User: The target is FabZ, a dehydratase of bacterial fatty acid synthesis. Where does this 64-residue minibinder sit on it?

Target sequence: MMQQELPITDISNLIPQKTPFVMVDTLMDFSSNHVVSSFKISEKNLFLINNSLSESGLIENMAQTVALHTGYDFFIKNEQAPTGYIGSIKKVTILKLPLLNEIITTKVDILYEFNGVTMVAVKVLNAKNEEIASGEMKTVIAN

Starting binder: MTARELYERLRDLPPREAVEAEVIDADGEVLVSGPISAPLTPFSSGSVLELLERIREKRARRRR

A model of the two together, with the target as the first chain:
């Protein structure tokens, strides 16, 4: 029944990215100001370097988790989601790089939203529930 | 295909936009600081690919 039951494992209609650019697998949790994704790091991932997901891969995972929030929000309202861009990457701290075949969990809190600009706090956890990255990002929607 | 190969295919796409970035590692070392120039695409990938190249260049310079 209803597409509202979490987790959602078919996110193909919730974000604009397609293979091989997709950096999220599952929508785990959602509210008006919060979203959680999970993602398994595979061999064909664009950002895999020496069996580790690169810093840039983690940042892309963070950005796509933000996009997942917007995509799902518009999807449940039966509206078309706008296109977004990264406006800034603020003090993103990367403590560990996850390895091939690991699953990471990314939590995003929406801190502020005004005039198409969204400020978020992001946190990435590994399978041992250790924080491996965190920071703040600003995203901007395009008309 | 690798992220670097993708970056090389996309880097000349107009228009370009400056994105302020600060990325820090576990030791407190700044991997990227300041504006990065990235193609303005409907997806975030252009900015992230530029970050990848900046971090790779930073690491190469530190090993010399």
């Amino acid at each position: 029944m209803m597409q509202q039951e979490l987790p959602i494992t078919d996110i193909s209609n919730l974000i604009p990215q397609k293979t091989p650019f997709v950096m999220v697998d599952t929508l785990m949790d959602f509210s008006s100001n919060h979203v959680v994704s999970s993602f398994k790091i595979s061999e064909k991932n664009l950002f895999l370097i020496n069996n580790s997901l690169s810093e840039s891969g983690l940042i892309e995972n963070m950005a796509q988790t933000v996009a997942l929030h917007t995509g799902y929000d518009f999807f449940i309202k039966n509206e078309q989601a706008p296109t977004g861009y990264i406006g800034s990457i603020k003090k993103v701290t990367i403590l560990k790089l996850p390895l091939l075949n690991e699953i990471i969990t990314t939590k995003v809190d929406i801190l502020y939203e005004f005039n198409g600009v969204t400020m978020v706090a992001v946190k990435v956890l590994n399978a041992k529930n250790e924080e491996i990255a965190s920071g703040e990002m600003k995203t901007v929607i395009a008309n | 295909m690798t992220a670097r190969e993708l970056y090389e295919r996309l880097r000349d796409l107009p228009p370009r936009e400056a994105v302020e970035a600060e990325v820090i590692d576990a030791d407190g070392e700044v991997l990227v600081s300041g504006p990065i120039s990235a193609p303005l695409t409907p997806f975030s990938s252009g900015s992230v690919l530029e970050l990848l190249e900046r971090i790779r260049e930073k690491r190469a310079r530190r090993r010399r």

Advisor: The binder's first strand pairs with the target strand running from Ile89 to Ile94. Its second helix lies against target Phe47 and the target helix bearing Glu55, Ser56, Ile59 and Glu60. All structures and outcomes here are computed predictions, unchecked by experiment.

User: The first candidate puts alanine in place of Glu20 and valine in place of Ala21, in the binder's first strand. Glu20 pairs backbones with target Ile89, and Ala21 rests against it. Is predicted binding up, down or flat?

Advisor: Down, so the starting design remains the current lead. No reliable bound arrangement emerges. Valine may crowd the paired strands, but neither replacement can be blamed alone.

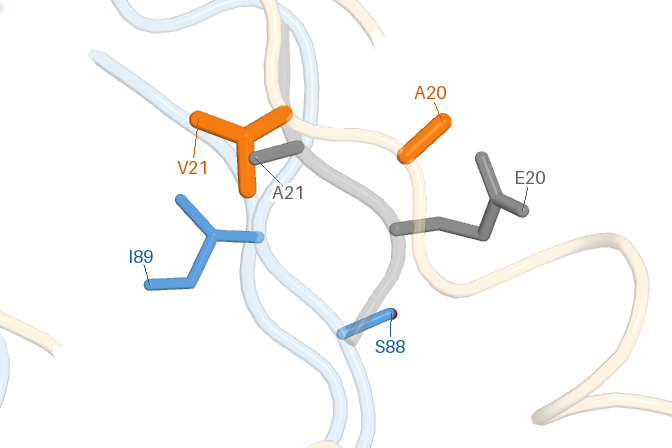
Alanine in place of Glu20 and valine in place of Ala21 near target Ser88 and Ile89, with old side chains gray, new ones orange and target residues blue. These views use one predicted model apiece and draw its polar contacts as dashes; only those that persist from model to model count as bonds in the text.

User: Binder loop residue Ser44 hydrogen-bonds to target Glu60 and touches Ile86, while Leu52, in the second helix, meets target Ser56. Do tryptophan in place of Ser44 and tyrosine in place of Leu52 tighten or loosen the modelled complex?

Advisor: Neither, so they are dropped. Tryptophan lies against target Phe21 and Glu60, and tyrosine reaches target Ile49. Hydrogen bonds to Glu60 and Ser56 disappear, perhaps offsetting the new packing.

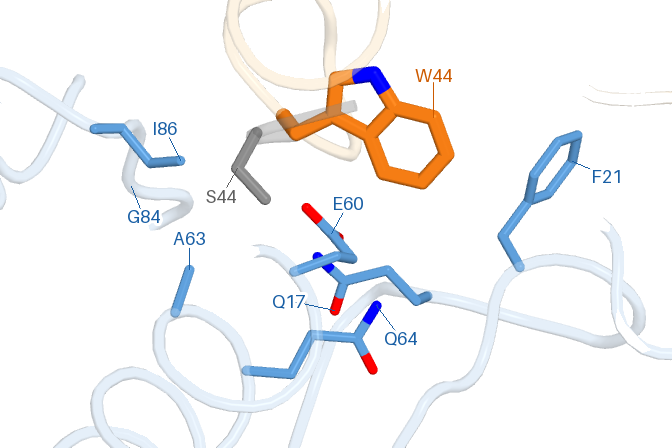
Tryptophan in place of Ser44, near target Phe21, Glu60 and Ile86.

User: Binder Glu22 pairs backbones with target Ile89, Lys91 and Val92. Would aspartate in its place disrupt binding?

Advisor: Yes, predicted binding weakens, and the candidate is set aside. Its placement is uncertain, so contacts cannot explain the loss.

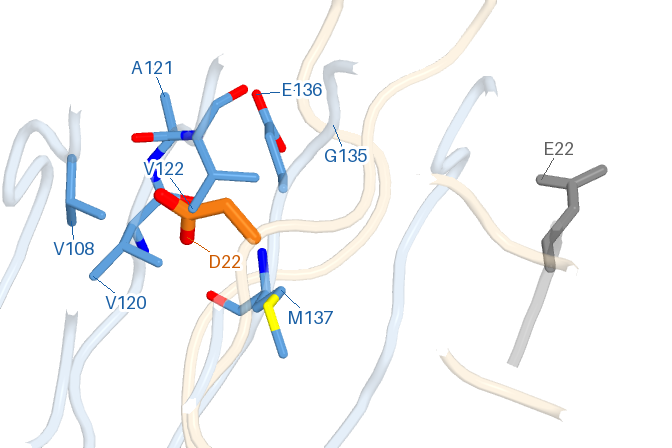
Aspartate in place of Glu22, overlaid on the earlier pose, with target Val108, Val120 and Met137.

User: Binder loop residue Leu40 touches target Tyr85. With methionine in place of Leu40 and serine in place of Leu52, beside target Ser56, is binding more or less avid?

Advisor: About equally avid in the prediction, so the current lead stays. Methionine finds no lasting contact, while serine keeps the backbone hydrogen bond to Ser56. Neither leucine seems essential here.

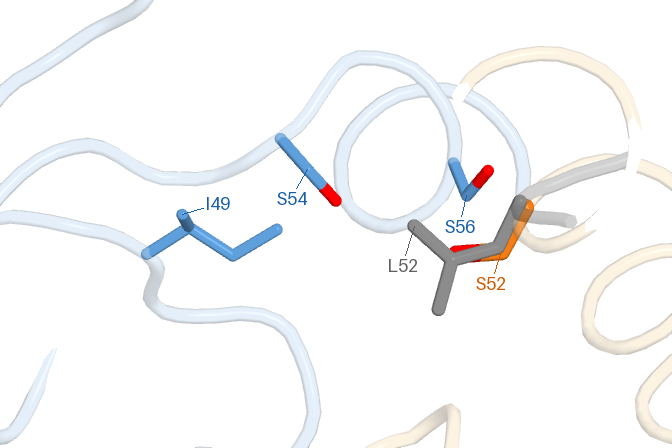
Serine in place of Leu52, near target Ile49, Ser54 and Ser56.

User: Ser47, in the binder's second helix, has no stable target contact. With phenylalanine in its place, is predicted binding up, down or flat?

Advisor: Up, and this becomes the current lead. The ring settles against target Ile86 and Ile89, probably burying hydrophobic surface that serine cannot cover. Binder Ser44 also gains a hydrogen bond to the Ile86 backbone.

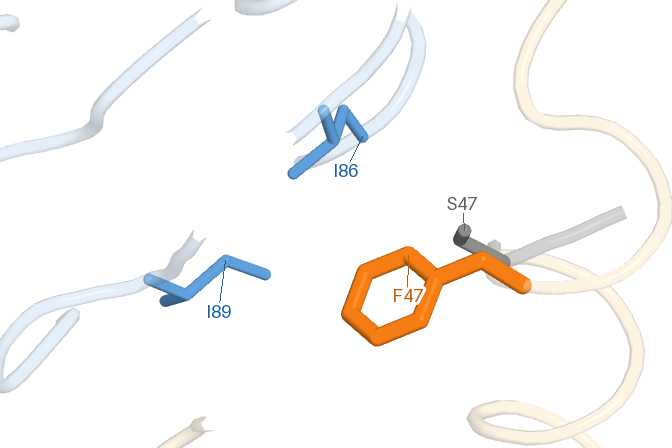
Phenylalanine in place of Ser47, near target Ile86 and Ile89.

User: Next come tyrosine in place of Glu17, a first-strand residue without lasting target contact, and threonine in place of Val48, which meets target Phe47, Ser56 and Glu60 from the second helix. Does the modelled complex tighten or loosen?

Advisor: It tightens, and both carry forward. Tyrosine hydrogen-bonds to the backbone of target Ile86. Threonine, shaped like valine but bearing a hydroxyl, keeps the old partners, touches target Ile59 and hydrogen-bonds to Glu60. Either replacement could account for the gain.

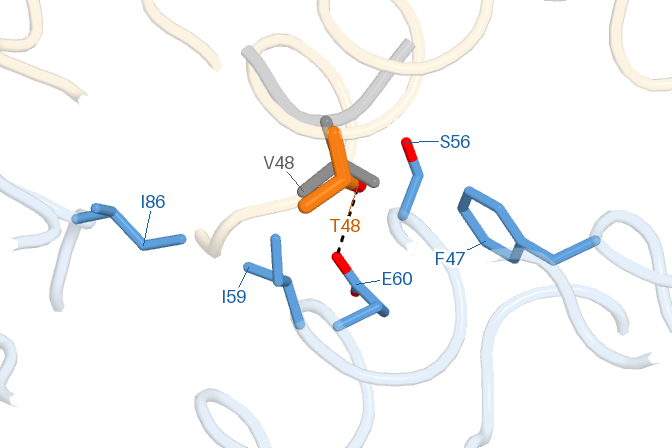
Threonine in place of Val48, near target Phe47, Ser56, Ile59 and Glu60.

User: Ala3, in the binder's first helix, rests on target Leu46. Would valine in its place disrupt binding?

Advisor: Yes, predicted binding suffers, so alanine stays. Though larger, valine only grazes Leu46. Its branched side chain may fit poorly, and it generally suits helices less well.

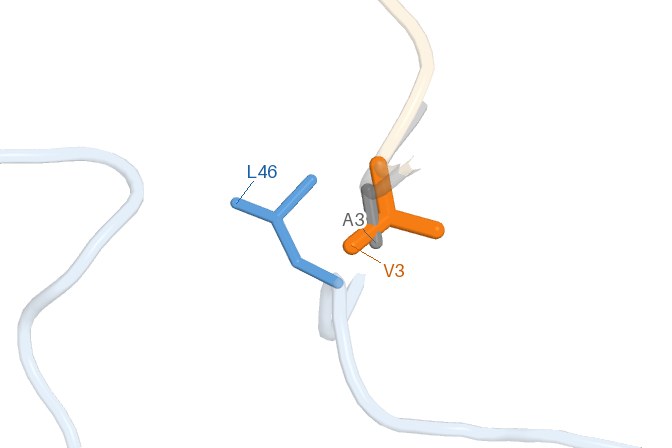
Valine in place of Ala3, near target Leu46.

User: Binder Ile24 pairs backbones with target Val92 and Ile94. Binder loop residue Phe43 now touches target Thr83 and pairs backbones with Gly84. Is binding more or less avid with arginine in place of Ile24 and leucine in place of Phe43?

Advisor: About equally avid, as modelled, and neither is kept. Arginine preserves the strand pairing, presumably because those bonds need no particular side chain. Leucine merely brushes target Gln17.

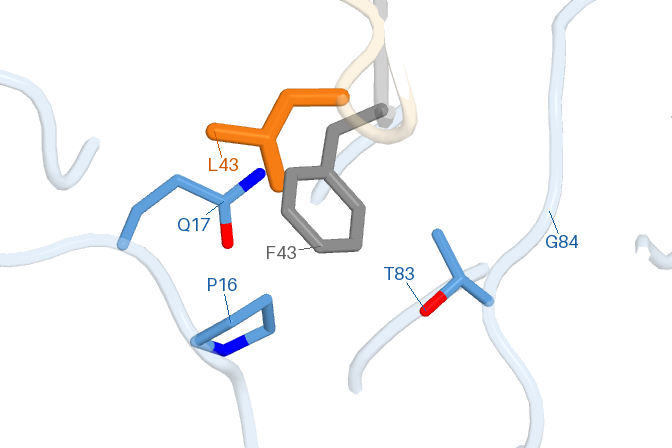
Leucine in place of Phe43, near target Gln17, Thr83 and Gly84.

User: Binder Leu52 lies against target Ser56 and hydrogen-bonds to it through the backbone. With aspartate in its place, is predicted binding up, down or flat?

Advisor: Sharply down, so leucine stays. The binder has no dependable placement. A negative charge may be costly to bury near target Phe47 and Ile49, though that is conjecture.

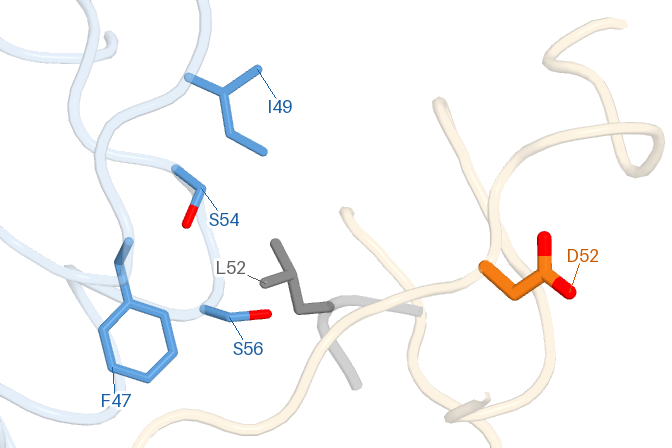
Aspartate in place of Leu52, overlaid on the earlier pose, with target Phe47, Ile49 and Ser56.

User: Binder Tyr17 hydrogen-bonds to the backbone of target Ile86. Does restoring glutamate in its place tighten or loosen the modelled complex?

Advisor: It loosens, so tyrosine is retained. Glutamate holds no stable contact, although binder Arg16 takes over the bond to Ile86. This isolates a benefit from tyrosine and suggests it offers more than a hydrogen bond, perhaps through its ring.

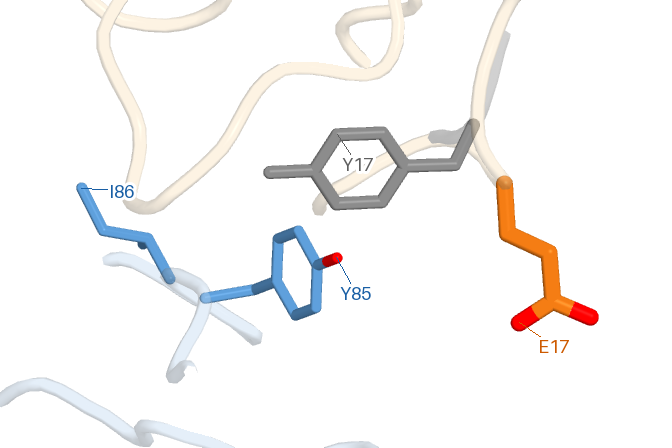
Glutamate in place of Tyr17, near target Tyr85 and Ile86.

User: Would leucine in place of Phe43 alone, where the binder meets target Thr83 and Gly84, disrupt binding?

Advisor: No, predicted binding looks undisturbed, and the current lead stands. Leucine leans on target Phe21 instead, which may compensate for the lost contacts.

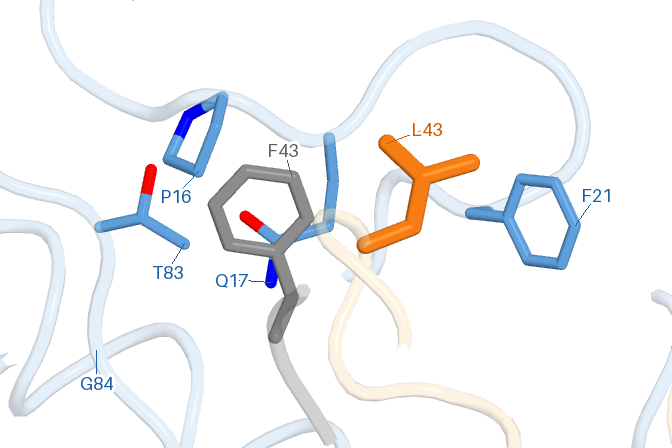
Leucine in place of Phe43, near target Phe21, Thr83 and Gly84.

User: With only tyrosine in place of Leu52, the binder residue against target Ser56, is binding more or less avid?

Advisor: Far less avid in the prediction, so it is rejected. No convincing bound arrangement appears. The same tyrosine is tolerated alongside Trp44 in the starting design, so room for its ring may depend on the surrounding residues.

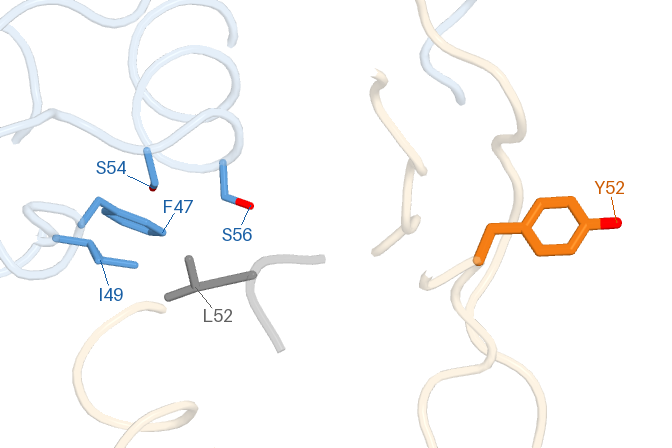
Tyrosine in place of Leu52, overlaid on the earlier pose, with target Phe47, Ile49 and Ser56.

User: Ser45, in the binder's second helix, touches target Phe21 and hydrogen-bonds to Glu60. With isoleucine in its place, is predicted binding up, down or flat?

Advisor: Up, making this the current lead. Isoleucine exchanges those contacts for packing against target Phe47. Covering that aromatic ring is plausibly worth more than a hydrogen bond for which water competes.

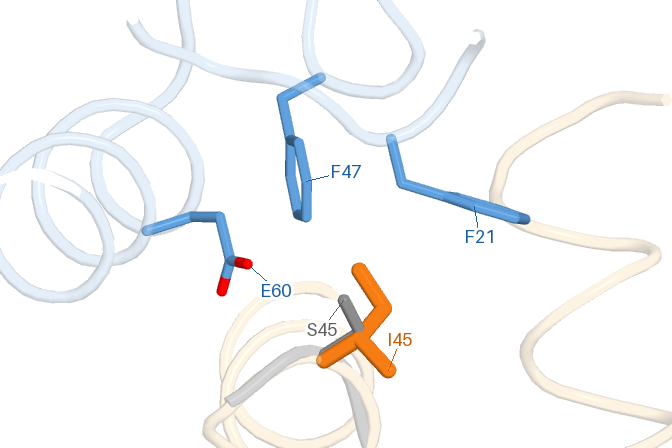
Isoleucine in place of Ser45, near target Phe21, Phe47 and Glu60.

User: Binder Glu22 now pairs backbones with target Ile89 and Val92. In this setting, does aspartate in its place tighten or loosen the modelled complex?

Advisor: Neither, and glutamate stays. Aspartate keeps the same backbone bonds. Its cost in the starting design is absent here, perhaps because the accumulated replacements hold the binder more securely.

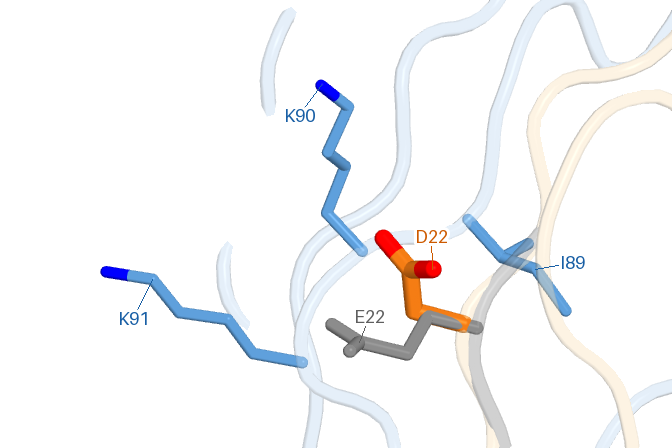
Aspartate in place of Glu22, near target Ile89, Lys90 and Lys91.

User: Arg59, in the binder's second helix, forms a salt bridge with target Glu55. Would glutamate in its place disrupt binding?

Advisor: Yes, binding is predicted to weaken, so arginine remains. The bridge vanishes with nothing to replace it, and the two negative side chains probably repel each other.

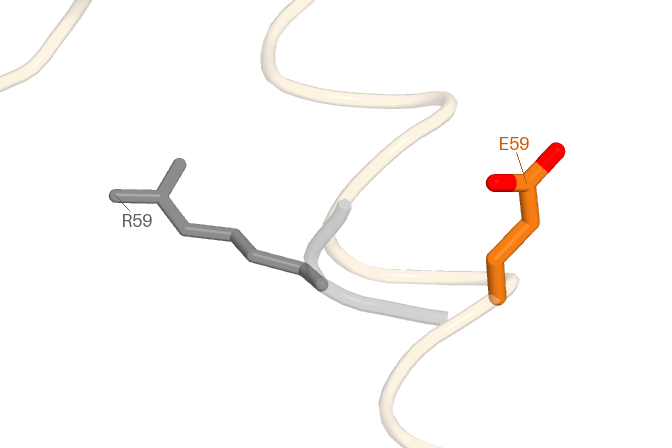
Glutamate in place of Arg59, with the old binder overlaid on the new pose and no target residue near enough to draw.

User: Val19, in the binder's first strand, sits against target Ser88. With alanine in its place, is binding more or less avid?

Advisor: More avid, as modelled, and this becomes the current lead. Alanine itself only skims target Ile86 and Gly87, but binder Glu20 gains a backbone bond with Gly87 and contact with Ser88, while binder Glu22 packs against target Lys91. The smaller side chain seemingly lets the strands draw together.

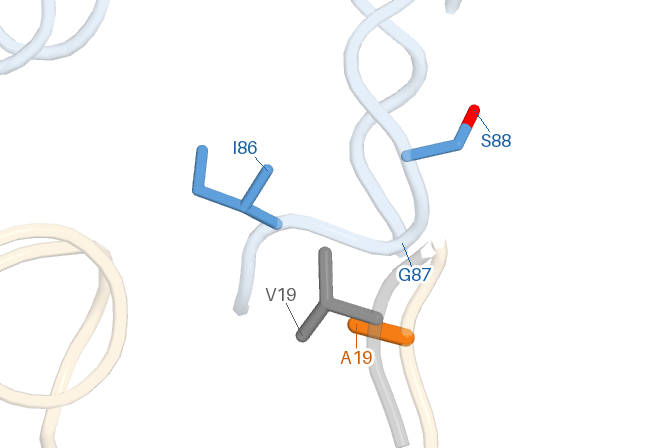
Alanine in place of Val19, near target Ile86, Gly87 and Ser88.

User: The binder's Phe47 covers target Ile86 and Ile89. With alanine in its place, is predicted binding up, down or flat?

Advisor: Down, so phenylalanine is kept. Alanine touches Ile86 but loses Ile89. Since serine also fares worse here, the position appears to need enough hydrophobic bulk to span both.

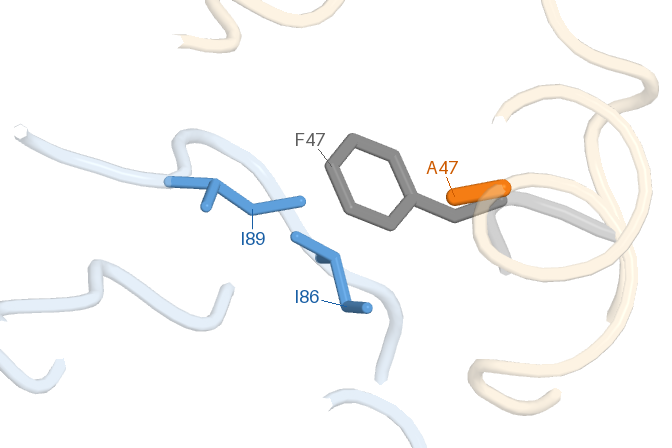
Alanine in place of binder Phe47, near target Ile86 and Ile89.

User: Binder Glu22 bonds along the target strand and leans on its Lys91, while binder Leu40 touches target Tyr85. Do tryptophan in place of Glu22 and phenylalanine in place of Leu40 tighten or loosen the modelled complex?

Advisor: They loosen it and are dropped. Both rings keep the old partners, but binder Glu20 and Ala21 lose their packing against target Ser88 and Ile89, respectively. Added bulk may shift the strand, or the lost charge near Lys91 may matter. The two replacements' effects cannot be separated.

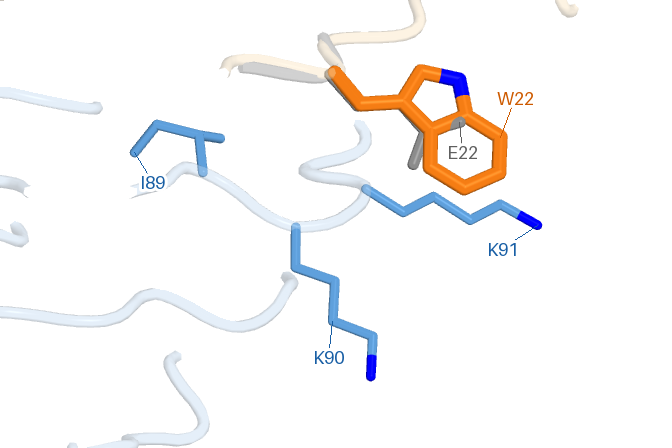
Tryptophan in place of Glu22, near target Ile89, Lys90 and Lys91.

User: Which design is best overall?

Advisor: The one carrying Tyr17, Ala19, Ile45, Phe47 and Thr48. It has a confidently modelled interface and is predicted to bind far better than the starting design.

Final binder: MTARELYERLRDLPPRYAAEAEVIDADGEVLVSGPISAPLTPFSIGFTLELLERIREKRARRRR

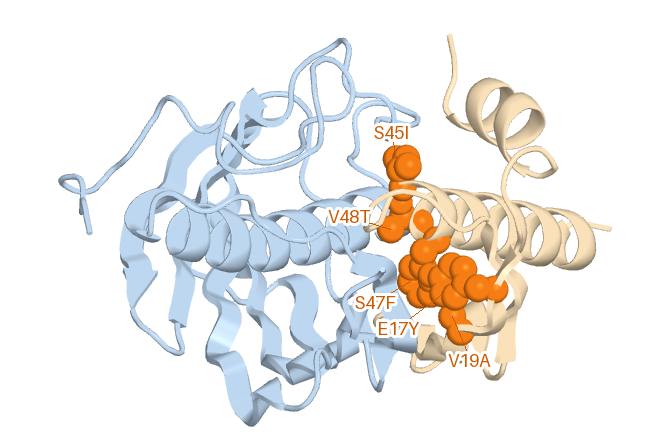
The whole final complex, with the target pale blue, the binder pale orange and side chains that differ from the start as orange spheres.

User: What does this target want from a binder?

Advisor: The predictions favor a binder strand whose backbone, at positions 20, 22 and 24, pairs with the target from Gly87 to Ile94. A small residue at binder position 19 appears to extend that pairing, and tyrosine at 17 adds a hydrogen bond and, in the final design, packing against target Tyr85 and Ile86.

On the binder's second helix, they favor a large hydrophobic side chain at 47 across target Ile86 and Ile89, an aliphatic one at 45 against target Phe47, and a positive charge at 59 facing target Glu55. Binder Ser44 and Thr48 offer hydrogen bonds to target Glu60, though their individual worth is untested. Binder position 43 accepts either phenylalanine or leucine.

The predictions argue against valine at binder position 3, glutamate at 17 or 59, and small residues at 47. Aspartate at 22 is tolerated only in some settings. Leucine is the safest choice at 52, where aspartate or tyrosine, introduced alone, sharply lowers predicted binding.